How does a binder grip a surface where greasy side chains lie among charged ones and exposed loop backbone? It has to cover the hydrophobic patches while leaving each polar group with a partner or with water. That is the problem posed by this site on an S24 family peptidase from Thermaceae, and our binder is a nanobody of 114 residues.

Target sequence: MARYRIPVVDAGAGPPMWSEEAEYIVLHIPELRGKSERELFAVRVHGDSMEPTLKERDVVVFWTQGAVEPGRIVAVHVHWDGVVIKRLQRHGDTWYLYSDNPEHPPVPLHEADKVLGVAVNLVRKI

Starting nanobody: QVQLVESGGGLVQAEGSLRLSCLVSGDVFDLADLGWYRQAPGKQREFVARIGFLGRTTYADSVRGRFTISKDNSKKTLYLQMGSLQPEDTAVYYCRLERLPTYWGQGTQVTVSS

A model of the two together, with the target as the first chain:
């Protein structure tokens, strides 16, 4: 059974770091067998922009080596907003960050934004 | 696993040209910022050129007008076309892919003889 000790940040915070000062979370995710802890990080969801797909207090696991394809949920560092979770879409030659909650309009991906990884697991307490 | 492999270096006469390639293995090429850095013996690694994931290019002043950065997304390959080469361009050239974390290639030697 795969046990992962990976950095975790809150949505809106700065990017994750694999340092002694970082906050870590331990997760048991057998589906991620073969992936390295150094390629994984987690983001705690805050707010409702990805509802109904993601909810407040969800922990989403991201893989830094995952393919960035239209339709994937991604972690993005947005200069003014810190790390956000959005759905990546492409229209023509332009990439967009979609919120699954339609009350939050899509925005174009900007050159200053950095895609950090693609979602590969969701941890939700019931 | 992500690996960056540079090629195309070698020995060239001053005023000559070279094209460097960097092949990226793994699925991280799209939406990454890519760049070239170089390191001459005894010096710190220095910025040469960058291409943002939307295609915007930036160059160090020392190479502007002589070097062209480009990429081919279908081939997962970053390029550096180097023209009007001078002896001071002699260095190991490194490919960089900026995701989390940043990835570096092993480097390729460029030597410009006078």

All the structures and binding effects discussed here are computed, and none is measured. Numbering runs sequentially along each chain, without an antibody scheme.

At the start, the nanobody's CDR1 loop sets Leu31 among target Val68, Leu88, Trp95 and Leu109. CDR2 lies against target Leu109 and Glu111, while CDR3 reaches target Pro16, Trp18, Thr64 and Leu116. Every mutation is in the nanobody, and each mutant is built from and compared with the best design so far, called the reference.

## Positions 30 and 99

Q: What happens when Asp30Tyr and Arg99Leu remove two charges?

A: Computed binding goes down. Asp30 only grazes target Val68, but Arg99 hydrogen-bonds to the backbone of target Thr64 and Val115. A leucine side chain cannot do that, which may explain the loss, though the mutant has no reliable pose to inspect.

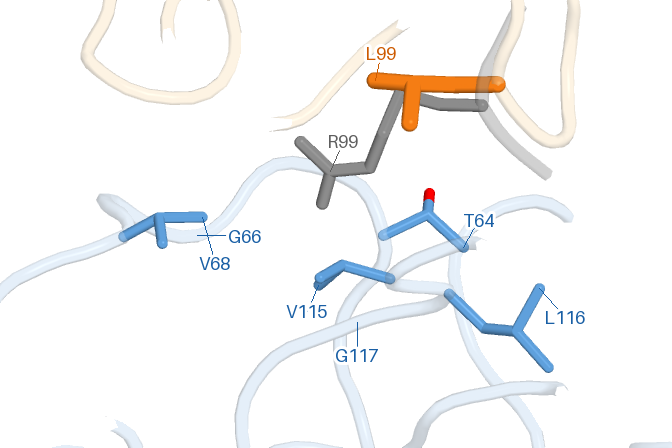
Arg99Leu near target Thr64 and Val115, with the old side chain gray, the new one orange and target residues blue. Here and below, any dashes link polar atoms that lie close in one sampled model; the text follows the consensus of the predictions, so the two can differ.

## Position 53

Q: Can Phe53Leu replace a ring with a smaller hydrophobe?

A: The mutant scores below the reference. Phe53 rests against target Leu109 and Glu111. Leucine may fit there differently, but its placement is too uncertain to tell.

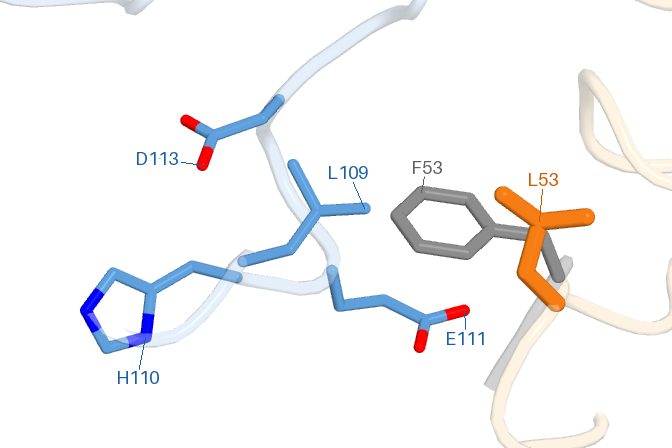
Phe53Leu overlaid on the reference pose, beside target Leu109 and Glu111.

## Positions 100 and 103

Q: What do two added positive charges, Leu100Arg and Tyr103Arg, do in CDR3?

A: They are expected to hurt. Leu100 sits among target Pro16, Trp18 and Leu116, while Tyr103 brushes target Thr64 and Gln65. Neither arginine is placed reliably, but burying a charge in the first, hydrophobic patch is plausibly costly.

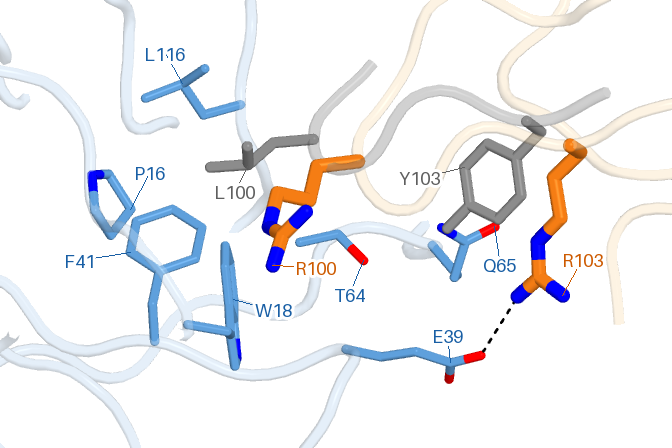
Leu100Arg and Tyr103Arg with target Pro16, Trp18, Gln65 and Leu116.

## Positions 33 and 103

Q: How about Asp33Tyr with Tyr103Thr?

A: The predicted effect is negative. Asp33 lies near the like charge of target Glu111 but forms a salt bridge with target Lys114, and tyrosine gives up both interactions. With Tyr103 also shortened and the pose uncertain, the cause stays open.

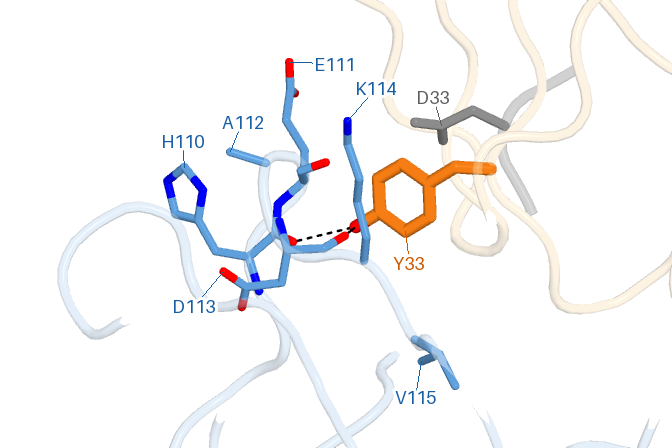
Asp33Tyr near target Glu111 and Lys114.

## Positions 53 and 99

Q: Suppose we combine Phe53Ile and Arg99Gly?

A: The pair is predicted to be harmful, and no dependable pose emerges. The ring against target Leu109 is gone, as is the side chain that bonds to target Thr64 and Val115. Either loss could contribute.

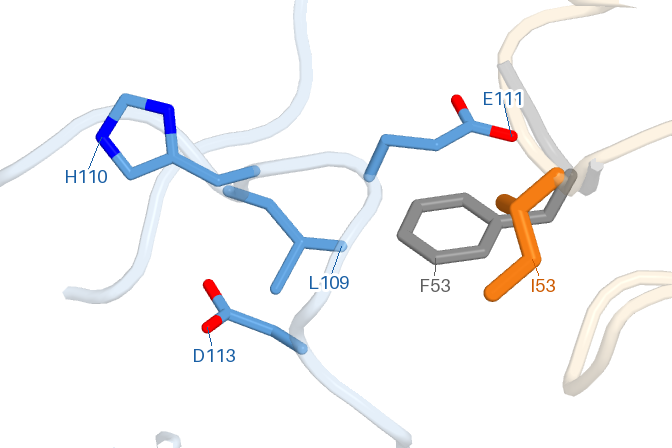
Phe53Ile laid onto the reference pose, near target Leu109 and Glu111.

## Positions 52 and 54

Q: What comes of enlarging CDR2 with Gly52Lys and Leu54Phe?

A: Computed binding falls. Gly52 skims target Glu111, which Leu54 touches and holds through a backbone hydrogen bond. Lysine offers a complementary charge, but the added bulk may disturb this close approach; the new contacts are unresolved.

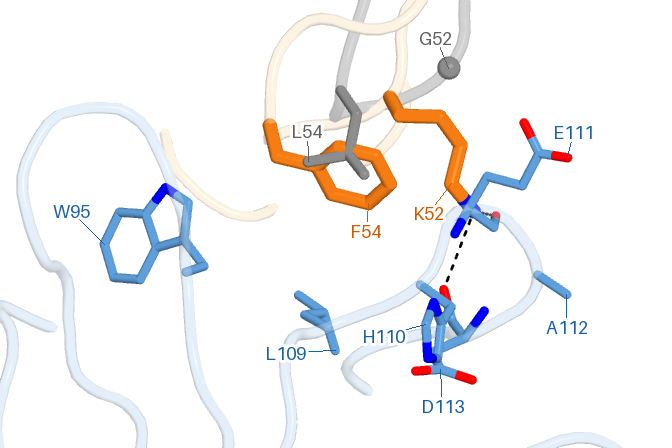
Gly52Lys and Leu54Phe with target Trp95, Leu109 and Glu111.

## Position 100

Q: What does Leu100Tyr do on its own?

A: Computed binding goes up, and this mutant becomes the reference. Tyrosine keeps leucine's contacts with target Pro16, Trp18 and Leu116 and adds target Pro15. A hydrogen bond to the backbone of target Pro16 replaces the backbone bond to target Thr64, and binder Arg99 gains one to target Gly66. A ring with a polar tip seems to suit a hydrophobic patch edged by backbone.

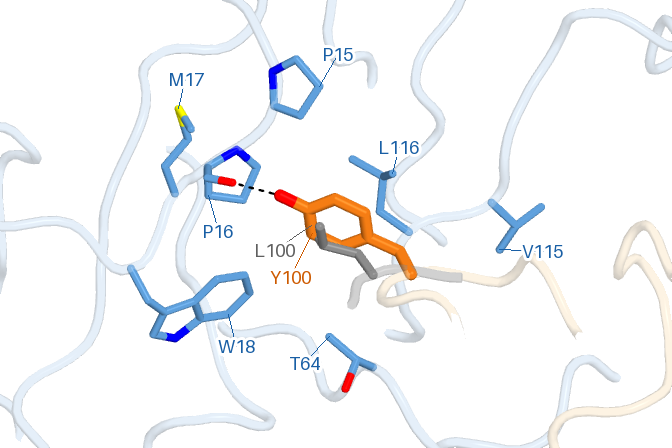
Leu100Tyr among target Pro15, Pro16, Trp18 and Leu116.

## Positions 53 and 56

Q: With Tyr100 in place, how do Phe53Ile and Arg56His fare?

A: They score far below the reference. Phe53 leans on target Leu109 and Glu111, and Arg56 just reaches that glutamate. Altered shape or lost charge attraction could matter, but there is no trustworthy pose to decide it.

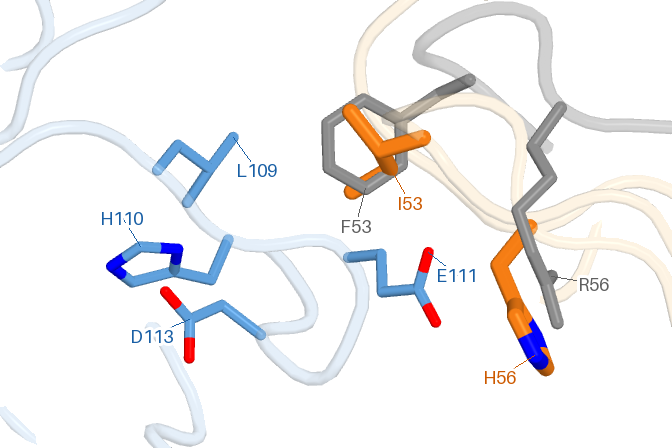
Phe53Ile and Arg56His beside target Leu109 and Glu111.

## Position 53 with Tyr100

Q: Does Phe53Leu behave differently in this background?

A: It is again expected to hurt, now by a wide margin. The ring's contacts with target Leu109 and Glu111 have no clear replacement, since the complex cannot be modelled with confidence.

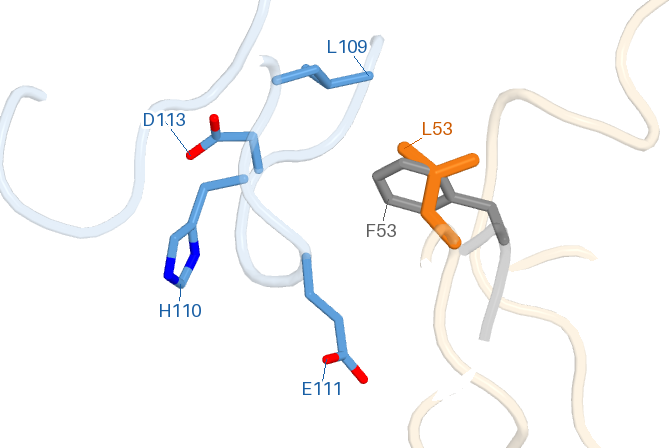
Phe53Leu near target Leu109, Glu111 and Asp113.

## Positions 98 and 99

Q: What if Glu98Val and Arg99Leu make CDR3 greasier?

A: Computed binding drops sharply. Glu98 lies at the edge of target Lys114, and Arg99 bonds to the backbone of target Gly66. The new pose is uncertain, but hydrophobic side chains probably serve these polar partners poorly.

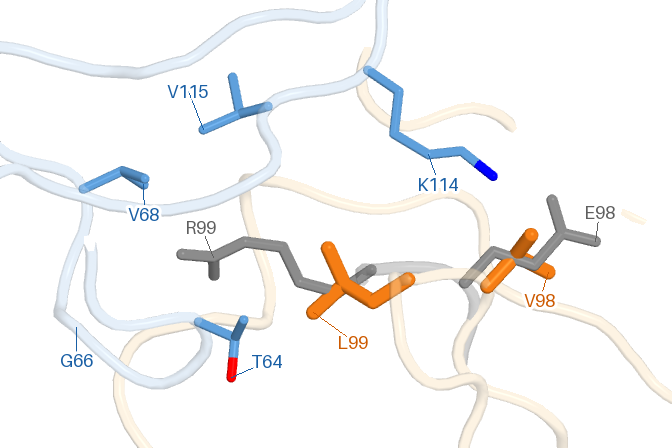
Glu98Val and Arg99Leu superimposed on the reference pose, with target Gly66 and Lys114.

## Positions 28 and 103

Q: How does Val28Leu do alongside Tyr103Ser?

A: The predicted effect is strongly negative. Val28 rests on target Gln65, which Tyr103 also touches lightly. Growing one neighbour and shrinking the other may spoil the fit around that glutamine, though no firm pose confirms it.

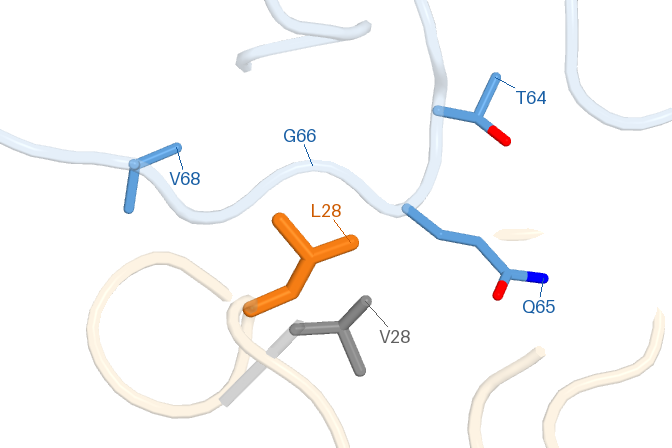
Val28Leu laid onto the reference pose, near target Gln65 and Val68.

## Positions 31 and 53

Q: What about two conservative mutations, Leu31Ile and Phe53Leu?

A: This mutant scores far below the reference and has no settled pose. Isoleucine branches nearer the backbone and might fit less well among target Val68, Leu88, Trp95 and Leu109. Yet Phe53Leu alone also causes a large drop, so we cannot blame Leu31Ile.

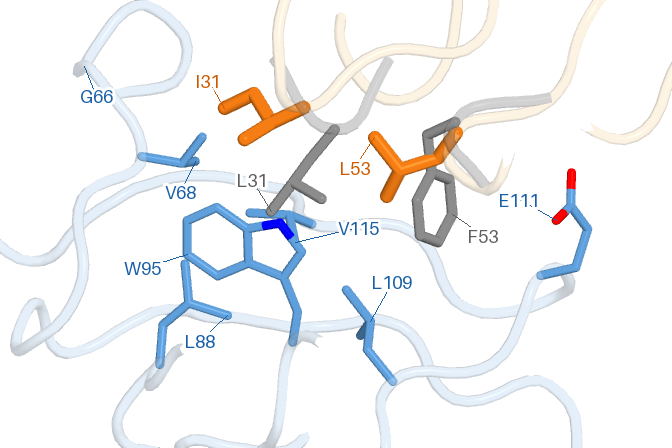
Leu31Ile and Phe53Leu overlaid on the reference pose, with target Val68, Leu88, Trp95 and Leu109.

## Alanine at 53

Q: What if Phe53Ala leaves only a methyl group?

A: It is predicted to be harmless, scoring about level, and the reference keeps Phe53. Alanine loses the ring's packing but makes a backbone hydrogen bond to target Glu111. Binder Leu54 gains one too, along with contacts to target Leu109 and His110. These gains may offset the loss, so size alone cannot explain position 53.

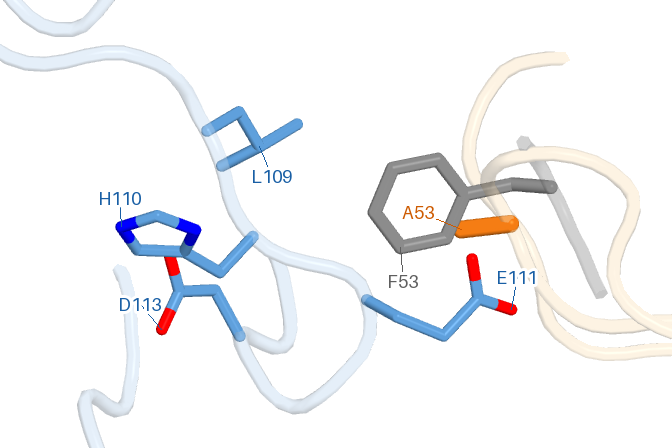
Phe53Ala beside target Leu109, His110 and Glu111.

## Positions 33 and 101

Q: Where does Asp33Tyr with Pro101Lys take us?

A: Computed binding goes far down. Asp33 has no steady partner in this reference, while Pro101 lies against target Thr64. Neither replacement is placed reliably, and the contacts do not explain so large a fall.

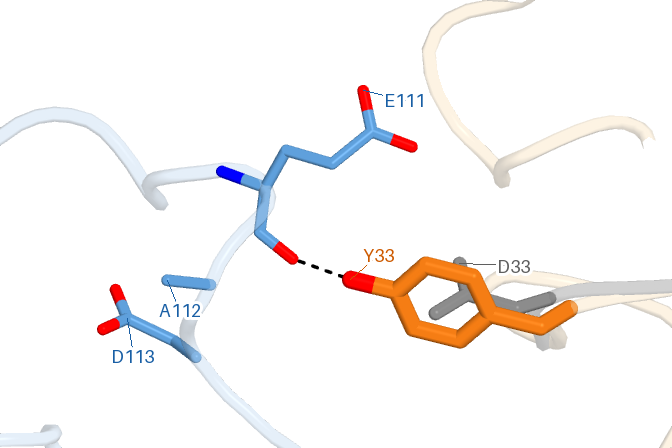
Asp33Tyr near target Glu111, Ala112 and Asp113.

## Positions 30 and 100

Q: What follows from Asp30Ile and Tyr100Met?

A: The pair is expected to hurt badly. Asp30 has only a glancing contact with target Val68, whereas Tyr100 covers the patch around target Trp18 and bonds to target Pro16. Flexible methionine may fill that space poorly, but two mutations and an uncertain pose leave this a guess.

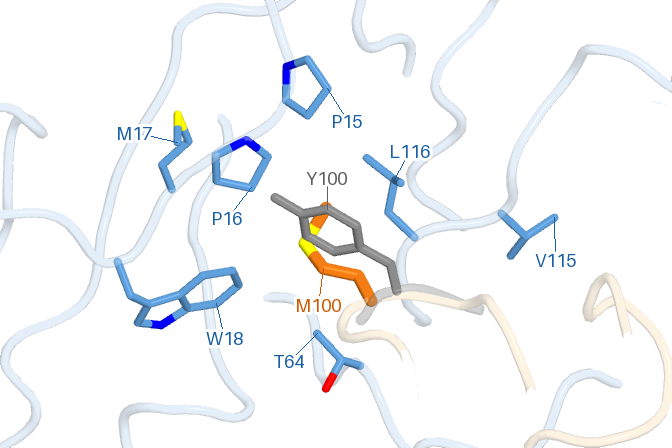
Tyr100Met among target Pro15, Pro16, Trp18 and Leu116.

## Positions 54 and 99

Q: How do Leu54Lys and Arg99Gln, which move a positive charge between loops, compare?

A: They score far below the reference, without a dependable pose. Leu54 touches target Glu111, so lysine there might have paired with it. Glutamine, however, is shorter than arginine and may miss the backbone of target Gly66. Either mutation could be responsible.

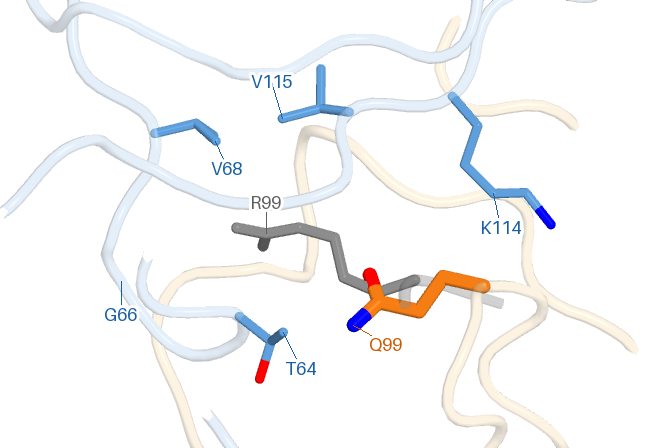
Arg99Gln superimposed on the reference pose, near target Thr64, Gly66 and Val115.

## Positions 53 and 101

Q: What happens when Phe53Leu comes with Pro101Leu?

A: The pair is predicted to be helpful and becomes the reference. Leu53 keeps target Leu109, reaches target Asp113 and makes a backbone hydrogen bond to target Glu111, while binder Leu54 gains the same contacts it did beside Ala53. Leu101 only grazes target Arg38 and Thr64, the latter formerly covered by proline, and binder Tyr100 loses target Pro15 and Trp18.

Since Phe53Leu alone is strongly unfavorable in this background, Pro101Leu makes the difference. Perhaps removing proline's backbone constraint lets the loops settle differently.

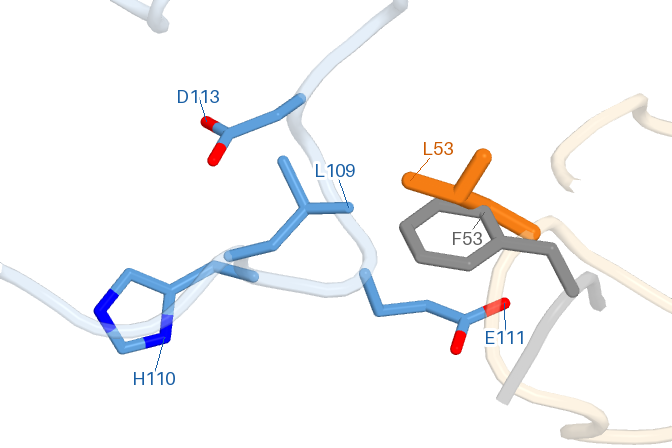
Phe53Leu with target Leu109, His110, Glu111 and Asp113.

## Positions 57 and 100

Q: What do we get from Thr57Ile together with Tyr100Leu, a return to the starting residue?

A: Computed binding goes up, and both mutations are carried forward. Leu100 gives up the hydrogen bond to target Pro16 but still touches it and target Phe41, Thr64 and Leu116, and it recovers target Trp18. Binder Leu101 now rests on target Trp18 and Thr64, and binder Arg99 bonds to that threonine's backbone.

The adjacent leucines may fit together better than tyrosine and leucine do. Position 57 has no steady target contact before or after, but its contribution cannot be separated out.

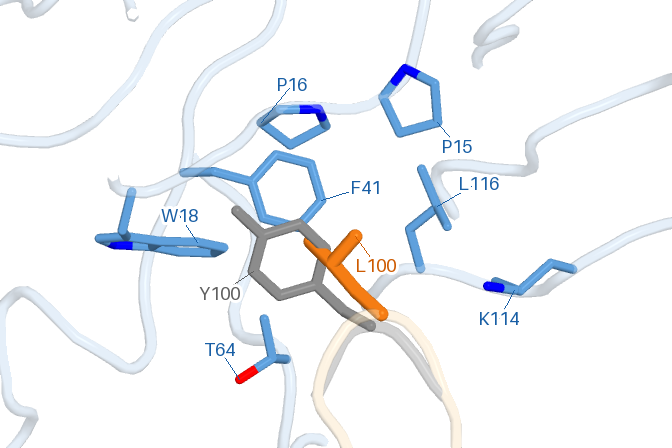
Tyr100Leu among target Pro16, Trp18, Phe41, Thr64 and Leu116.

## Position 52

Q: What does Gly52His do to this reference?

A: The predicted effect is strongly negative. Glycine just meets target Glu111, and histidine cannot be placed with confidence. As in the mutant containing Lys52, a large side chain may crowd the loop or change its shape.

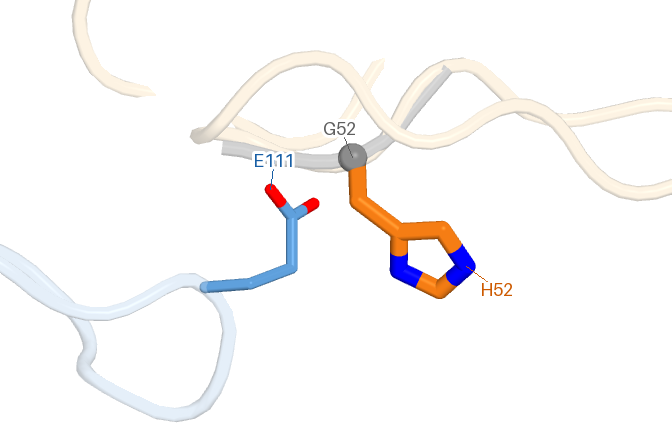
Gly52His overlaid on the reference pose, beside target Glu111.

## What the target wants

The best design carries Phe53Leu, Thr57Ile and Pro101Leu, with position 100 back at leucine. It scores far above the start, and its predicted interface is moderately confident.

Final nanobody: QVQLVESGGGLVQAEGSLRLSCLVSGDVFDLADLGWYRQAPGKQREFVARIGLLGRITYADSVRGRFTISKDNSKKTLYLQMGSLQPEDTAVYYCRLERLLTYWGQGTQVTVSS

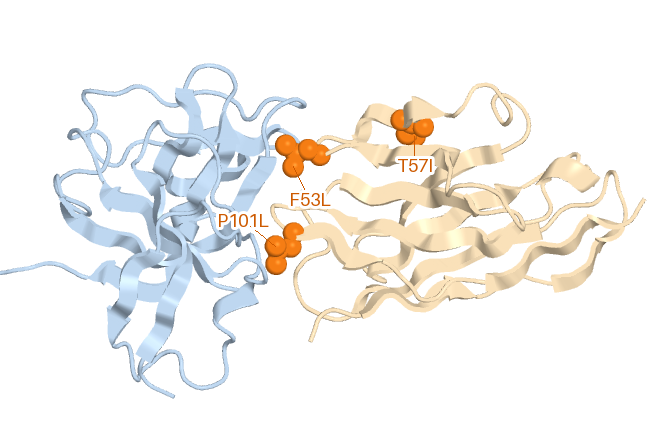
The final complex, with the target pale blue, the binder pale orange and side chains that differ from the start as orange spheres.

The predictions favor two hydrophobic anchors. Binder Leu31, never mutated alone, sits among target Val68, Leu88, Trp95, Leu109 and Val115. Binder Leu100 and Leu101 cover the patch around target Trp18 and Thr64, although tyrosine is preferred at 100 in the starting background. In CDR2, leucines at 53 and 54 lie against target Leu109 and make backbone hydrogen bonds to target Glu111, with Leu53 favored only in the company of Leu101.

Around these anchors, the favored design keeps polar partners: Arg99 for the backbone of target Thr64 and Gly66, Glu98 for a salt bridge with target Lys114, and Tyr103 for a hydrogen bond to target Gln65. The predictions argue against bulk at binder position 52 and, on the weaker evidence of paired mutations, against a charge at 100 or the replacement of Asp33, Arg99 or Tyr103.